Engineer: The target is the iron transporter FeoC, and the binder is an antibody Fv. What is the site like?

Analyst: It combines hydrophobic strand residues, an arginine-bearing loop and acidic helix residues. All structures and binding changes here are computed predictions, not laboratory measurements.

Engineer: The target sequence is: MIISELKEYIQQHQGVSRDELARHFALSEDGVEAMLGIWIRKGKLSQTIELDKRRNIRKIRYHWNEPDQIPLTIIQ

The starting binder is: VH: EVQLVESGGGLVQPDGSLRLSCAVSGYPSNMPFEMNWIRQTPGKGLEWVASVLTEDFIDYNPSVKGRITISRDGSKNTFYLQMNSLRAEDTAVYYCAKTGFKSGSNFLGVWGQGTLVTVSS VL: DIQLTQSPSSLSASVGDRVTITCRASKSISDDGKNSLNWYQQKPGRAPKLLIYAASRLQSGVPSRFSGSGSGTDFTLTISSLQPEDFATYYCQQGYDYPLTFGQGTKVEIK

Structure prediction before any mutation:
């Protein structure tokens, strides 16, 4: 199942960007975000935002959470 | 789908205050995103007012800094624009708009329908 | 602050015409091959709608008759064959630096 493959890939590549996931699995970035939303809502997956020096979004990254880990929101 | 609904507009006296709300549906409340307020007048067109990503990442247009505060209800997907010391030039339709990000680029991808603020003497 | 100047301010054209709108920035809004210029369509009484992002990328659900080009300071929105539903005002917007800024708009009227 593509959702399970996404999970395994993120677990193996912590901090992987949404554009890398989209390229690797031949999905749109919107499609990746939609598929991962369930895990984010349940607190199992964190989506973080990497900013550039002008405070624009540069990357969207994913981290599989350990139990009781506080989700990280911003990296910059 | 993601939907934004503004509310709280109306008629207000000069030097008065008003709080606008932007309710977000169709997007997880614990997924980070940037919300923007944009206003529009016939004379000045579209003007960016403020953006919020987190409490530590807030930007204001210099023209409104000190009079306007953007914020978010922590447990709800609702954003606010607190407007104080209102002036005639603040009369506008106010939109909220969610920042989108694709292919390395930022844009205003989803907009509400707007709420009218009228400041009259 | 980055000023955006659109040309023309208004135009009238017939259905089927090719329409070109330009947007010029007061400084370069390109960096590392990225063009921080977006185009929006607004119909009377409605919110703006994203058409083009990153100067040339078509937003999902936008008809392919819309296209964008340009880099640096000079950008163009093209409607290859104007349709009756394309009667609207068009805005460019830069996302390079805060404050975010918009062009003054181009009103497209159909004869």

HC and LC mark the binder's heavy and light chains, each numbered sequentially.

HC Phe33, in CDR-H1, grazes target Ile49. How does HC Phe33Leu bind compared with the start?

Analyst: More weakly, by prediction, so the start remains the working design. Leucine finds no lasting contact, and HC Tyr27 loses its hydrogen bond to target Glu33. The ring may help shape the loop.

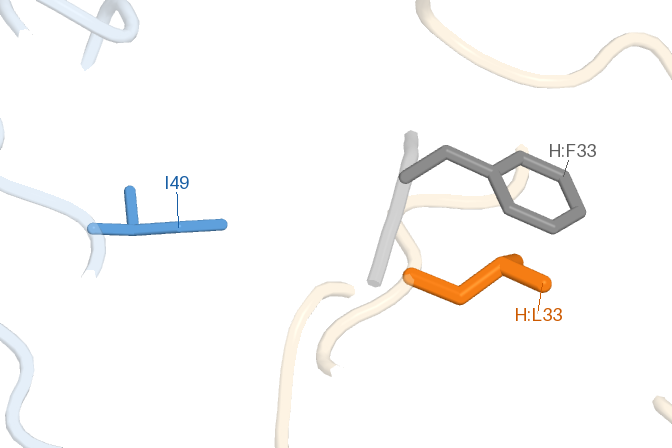
HC Phe33Leu near target Ile49, with the old side chain gray, the new orange and the target blue. These views use one predicted model apiece and draw its polar contacts as dashes; the discussion ignores those that don't recur across predictions.

Engineer: HC Phe57 contacts target Leu51 and Ile74. HC Phe101 lies along target Ile57 to Ile60, its backbone bonding to Arg18, while LC Tyr96's backbone bonds to target Arg54 and Asn56. Is HC Phe57Trp + HC Phe101Trp + LC Tyr96Glu tighter or looser?

Analyst: Far looser in the prediction, with no reliable placement. The tryptophans may crowd the interface, but no single swap can be blamed.

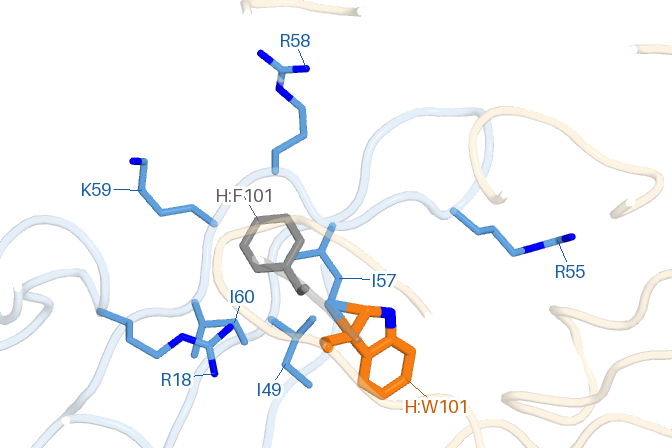
HC Phe101Trp with target Arg18 and Ile57 to Ile60.

Engineer: HC Leu53, in CDR-H2, rests against target Ile49, Leu51 and Ile74. Is HC Leu53Val harmful or helpful?

Analyst: Very harmful, apparently: the modelled mutant has no dependable binding position. Valine may be too short for this hydrophobic patch.

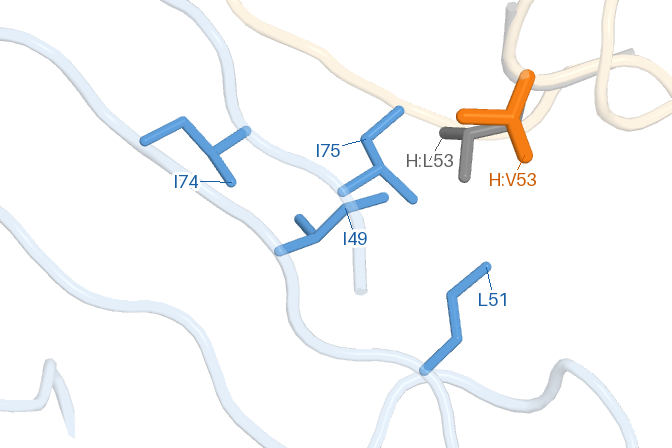
HC Leu53Val with target Ile49, Leu51 and Ile74.

Engineer: HC Pro32 touches target Gln47, Ile49 and Thr73, HC Asn106 hydrogen-bonds to target Ile57's backbone, and LC Asp97 brushes target Arg54. Does HC Pro32Thr + HC Asn106Phe + LC Asp97Glu hurt or help?

Analyst: It hurts predicted binding greatly, leaving no trustworthy structure. Phenylalanine cannot make asparagine's hydrogen bond, which is one possible cause.

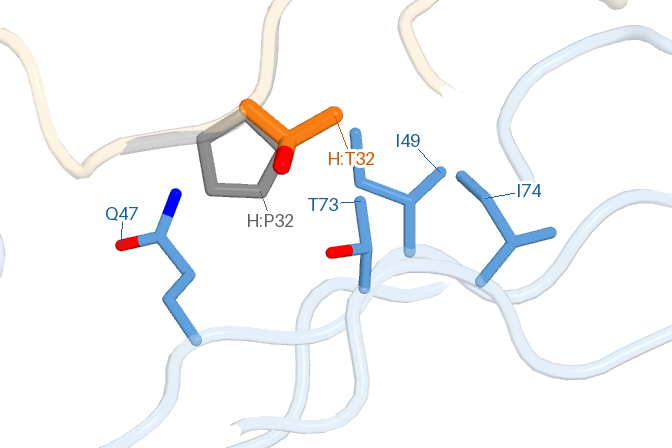
HC Pro32Thr, overlaid on the earlier pose, with target Gln47, Ile49 and Thr73.

Engineer: HC Phe57, in CDR-H2, covers target Leu51 and Ile74. How does HC Phe57Met bind?

Analyst: About like the working design, by prediction, and it is not kept. Methionine retains only the Leu51 contact, suggesting the ring is dispensable.

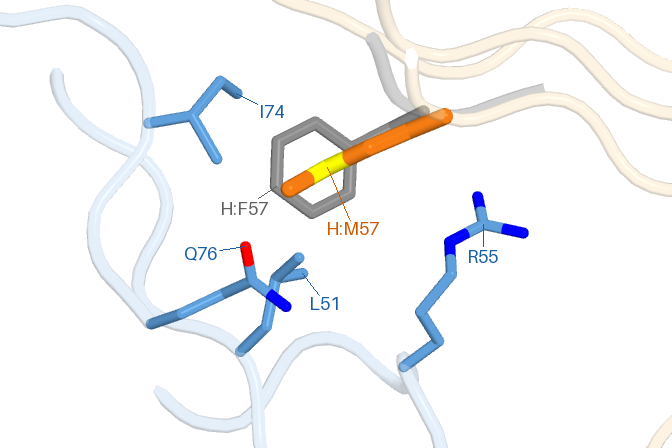
HC Phe57Met with target Leu51 and Ile74.

Engineer: HC Pro32 sits in CDR-H1 against target Gln47, Ile49 and Thr73. Is HC Pro32Leu tighter or looser?

Analyst: Tighter, as modelled, and it becomes the working design. Leucine contacts target Ile49 and Ile74, and its backbone hydrogen-bonds to Gln47. Replacing proline frees a backbone NH and relaxes the loop, probably helping it meet the strand.

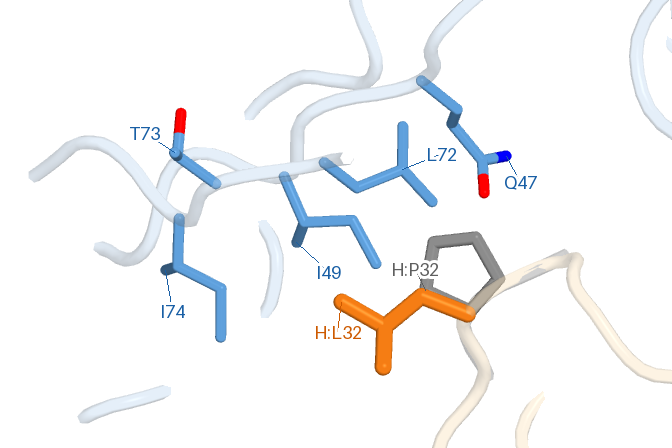
HC Pro32Leu with target Gln47, Ile49 and Ile74.

Engineer: LC Asp97, in CDR-L3, now forms a salt bridge with target Arg54. Is LC Asp97Tyr harmful or helpful?

Analyst: Harmful, the prediction suggests. Tyrosine leans on Arg54, but that probably cannot replace the charge pairing.

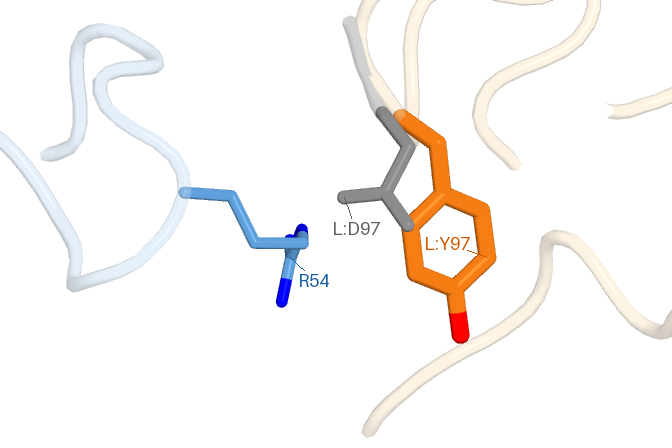
LC Asp97Tyr with target Arg54.

Engineer: HC Tyr27 hydrogen-bonds to target Glu33, LC Tyr96 holds target Arg54 and Asn56, and LC Tyr98 touches target Arg55. Does HC Tyr27Arg + LC Tyr96Leu + LC Tyr98Phe hurt or help?

Analyst: It hurts computed binding. Hydrogen bonds to target Glu33, Arg54 and Gln47 disappear, which may explain it, since both LC positions keep their packing.

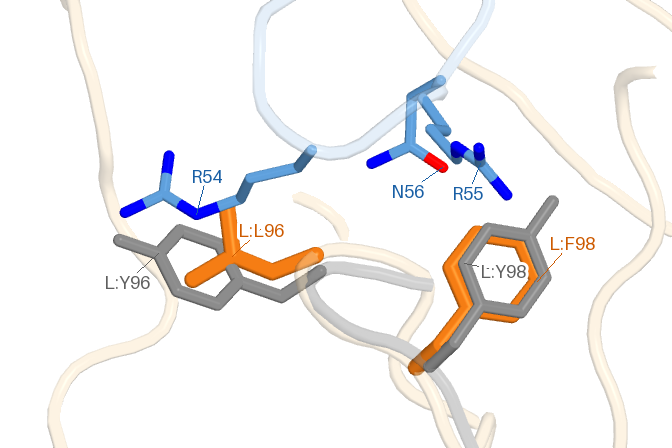
LC Tyr96Leu + LC Tyr98Phe with target Arg54, Arg55 and Asn56.

Engineer: How does HC Tyr27Arg bind alone, replacing that partner of target Glu33?

Analyst: More weakly, by prediction. Arginine makes no stable contact despite the acid nearby. Opposite charges seemingly need suitable geometry too.

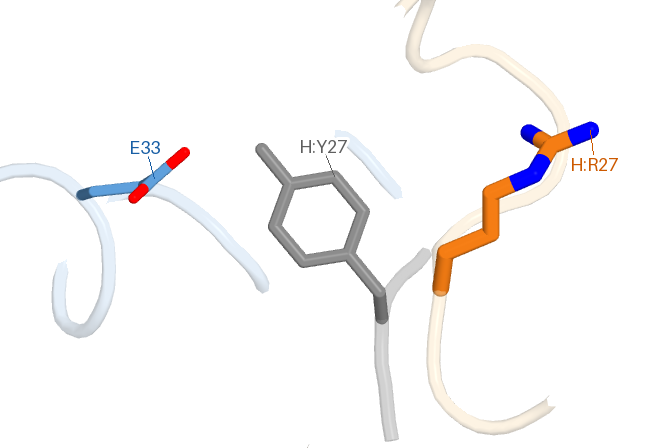
HC Tyr27Arg with target Glu33.

Engineer: LC Tyr98 lies against target Arg55. Is LC Tyr98Arg tighter or looser?

Analyst: Tighter in the prediction, so it is carried forward. Arginine only skims target Arg54, Arg55 and Asn56, and those contacts do not explain the gain.

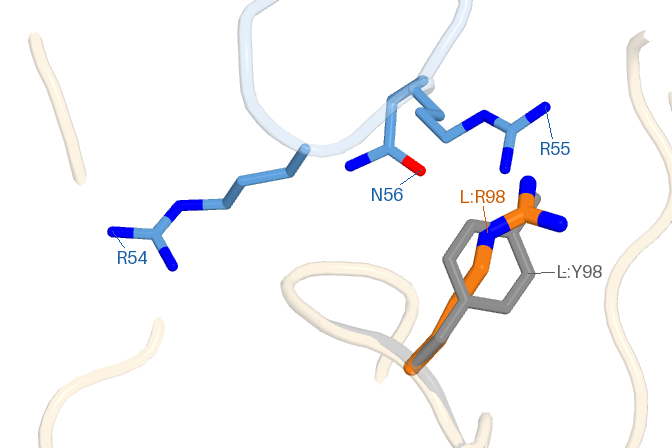
LC Tyr98Arg with target Arg54, Arg55 and Asn56.

Engineer: LC Asp97 now just grazes target Arg54. Is LC Asp97Glu harmful or helpful?

Analyst: Neither, as computed, so aspartate stays. Glutamate offers the same charge and faint contact, probably making the two interchangeable.

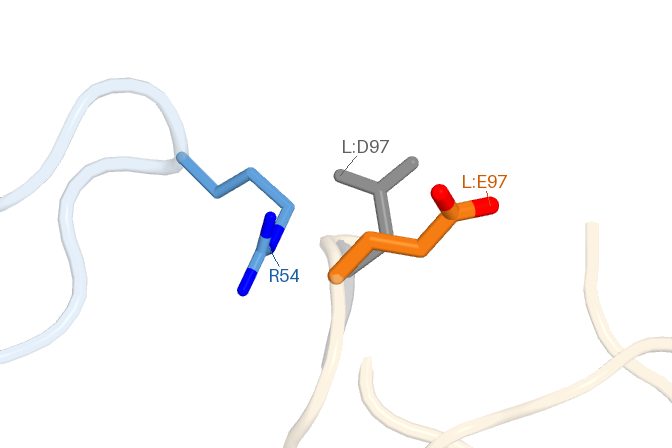
LC Asp97Glu with target Arg54.

Engineer: HC Leu53 currently contacts target Leu51. Does HC Leu53Ile hurt or help?

Analyst: Neither, by prediction, and leucine stays. Isoleucine reaches target Leu51 and Ile75. It branches like valine, so valine's problem is probably size.

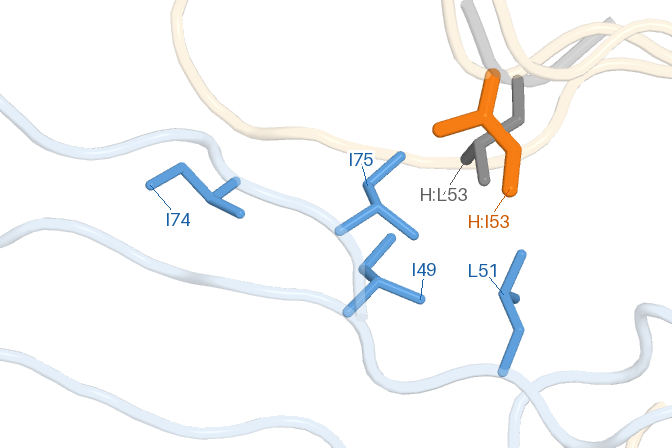
HC Leu53Ile with target Leu51 and Ile75.

Engineer: HC Leu32 meets target Gln47 and Ile49, HC Leu53 meets target Leu51, and LC Gly95's backbone bonds to target Asn56. How does HC Leu32Ile + HC Leu53Tyr + LC Gly95Ala bind?

Analyst: Predicted binding roughly matches the working design, which stands. Both new HC residues reach target Ile49 and Ile75, and alanine keeps the Asn56 bond. Broader packing may offset the lost Gln47 bond.

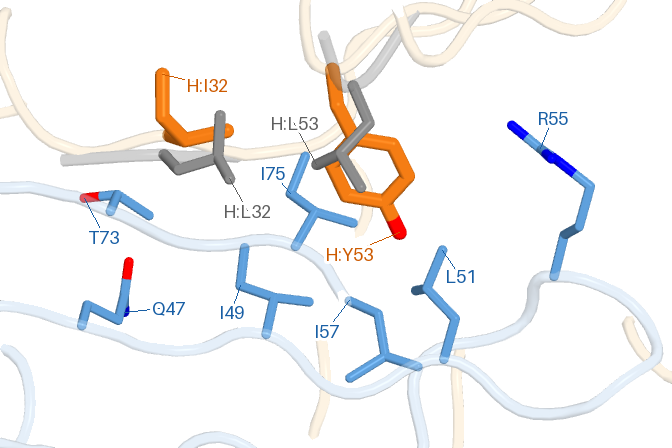
HC Leu32Ile + HC Leu53Tyr with target Ile49, Leu51 and Ile75.

Engineer: HC Asn30 hydrogen-bonds to target Ile40's backbone, HC Glu34 has no regular partner, and LC Gly95 bonds to target Asn56. Is HC Asn30Trp + HC Glu34Pro + LC Gly95Thr tighter or looser?

Analyst: Tighter, as modelled, and all three are kept. Tryptophan covers target Ser46, Pro71 and Leu72, proline touches Ile57, and threonine retains the Asn56 bond. The backbones of HC Trp30 and Leu32 bond to target Thr73, while contacts with target Glu33 go. CDR-H1 seems to settle against the strands, though no swap earns sole credit.

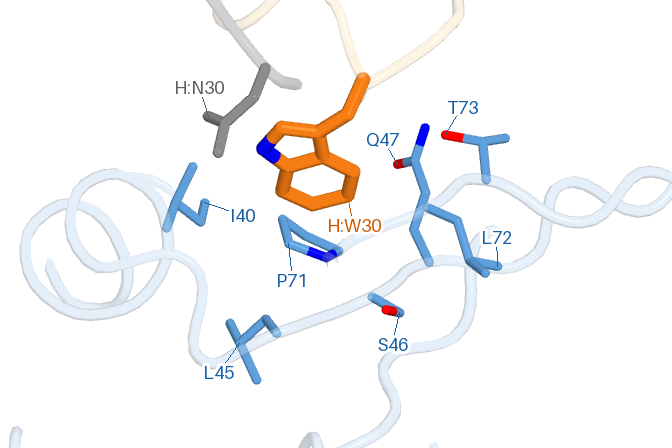
HC Asn30Trp with target Ser46, Pro71, Leu72 and Thr73.

Engineer: HC Thr54, in CDR-H2, brushes target Ile75. Is HC Thr54Lys harmful or helpful?

Analyst: Harmful, the prediction suggests. Lysine finds no steady partner, and HC Trp30 loses its packing. A long, charged side chain may suit this hydrophobic edge poorly.

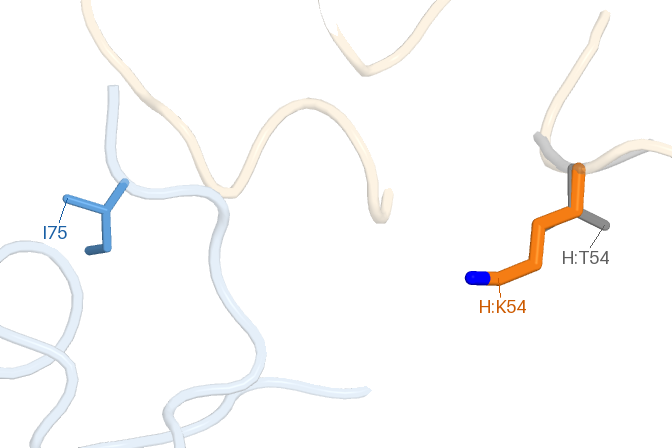
HC Thr54Lys with target Ile75.

Engineer: HC Trp30 covers target Ser46, Pro71 and Leu72, HC Thr99 grazes target Ile57, and LC Asp97 rests on target Arg54. Does HC Trp30Met + HC Thr99Glu + LC Asp97Gln hurt or help?

Analyst: It hurts predicted binding. Methionine packs only against Pro71, glutamate finds no partner, and glutamine scarcely reaches Arg54. These losses together may outweigh the returning contacts with target Glu33.

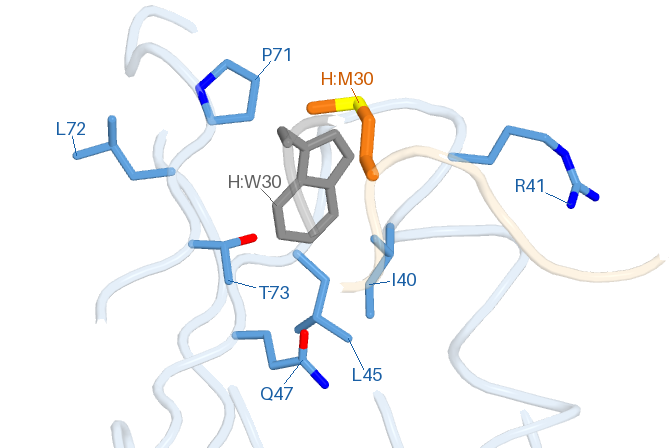
HC Trp30Met with target Pro71, Leu72 and Thr73.

Engineer: HC Leu32's backbone bonds to target Gln47 and Thr73. How does the HC Leu32Pro mutant bind?

Analyst: More weakly, as computed. Proline still touches Thr73 but loses both bonds, supporting the idea that the backbone matters here.

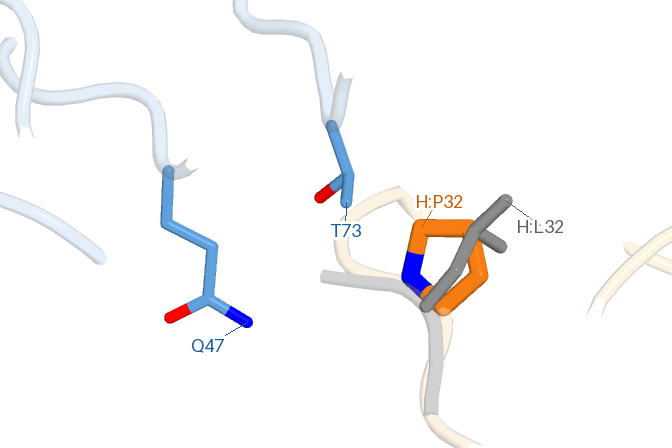
HC Leu32Pro with target Gln47 and Thr73.

Engineer: HC Leu32 makes those same bonds, HC Phe101 in CDR-H3 lines target Ile57 to Ile60, and LC Tyr96 bonds to and rests on target Arg54. Is HC Leu32Asn + HC Phe101Tyr + LC Tyr96Gln tighter or looser?

Analyst: Looser, by prediction. Asparagine keeps both backbone bonds and tyrosine adds a bond to target Arg58's backbone, but LC Gln96 and Asp97 do not pack against target Arg54. Lost packing may outweigh added hydrogen bonds, though the swaps cannot be separated.

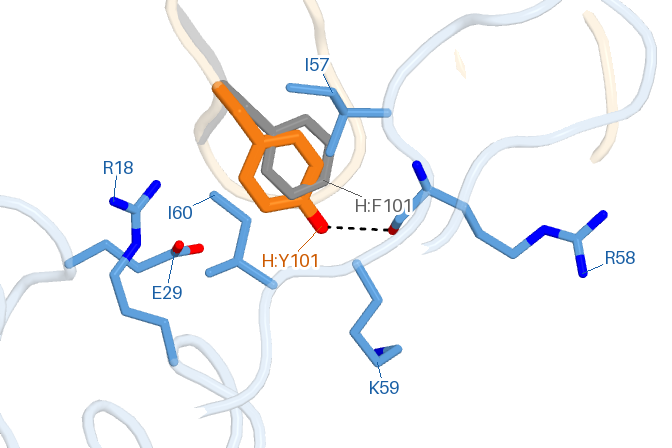
HC Phe101Tyr with target Arg18 and Ile57 to Ile60.

Engineer: Which design is best overall?

Analyst: HC Asn30Trp + HC Pro32Leu + HC Glu34Pro + LC Gly95Thr + LC Tyr98Arg, predicted to bind far better than the start, with a confidently modelled interface.

Its sequence is: VH: EVQLVESGGGLVQPDGSLRLSCAVSGYPSWMLFPMNWIRQTPGKGLEWVASVLTEDFIDYNPSVKGRITISRDGSKNTFYLQMNSLRAEDTAVYYCAKTGFKSGSNFLGVWGQGTLVTVSS VL: DIQLTQSPSSLSASVGDRVTITCRASKSISDDGKNSLNWYQQKPGRAPKLLIYAASRLQSGVPSRFSGSGSGTDFTLTISSLQPEDFATYYCQQTYDRPLTFGQGTKVEIK

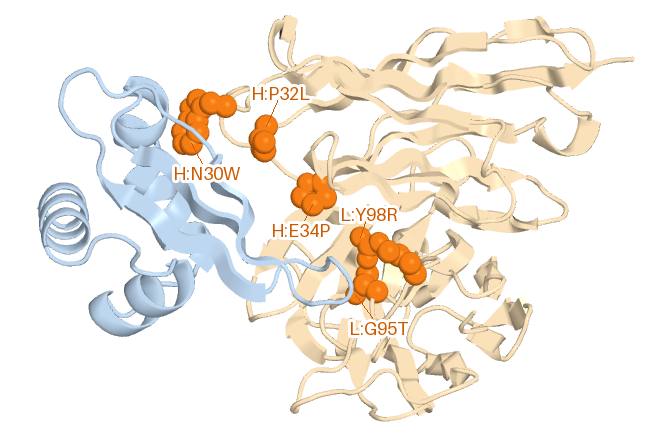
The final complex, with the target pale blue, the binder pale orange and the changed side chains as orange spheres.

Engineer: What does FeoC want from a binder?

Analyst: The predictions favor a CDR-H1 whose backbone bonds to target Gln47 and Thr73, with leucine at HC 32. Bulky HC Trp30, HC Pro34 and LC Thr95 are favored as a group. Target Leu51 and Ile75 suit sizeable hydrophobic side chains at HC 53 and 57.

In CDR-H3, the best model retains aromatic HC Phe101 along target Ile57 to Ile60, HC Asn106 bonding to target Ile57, and HC Lys102 paired with target Asp30, though none is tested alone. Around target Arg54 to Asn56, it keeps acids at HC 59 and LC 97 and tyrosine at LC 96, while LC Arg98 ends up hydrogen-bonded to target Asn56 and Arg55's backbone.

The predictions argue against proline at HC 32, leucine at HC 33, valine at HC 53, arginine at HC 27, lysine at HC 54 and tyrosine at LC 97.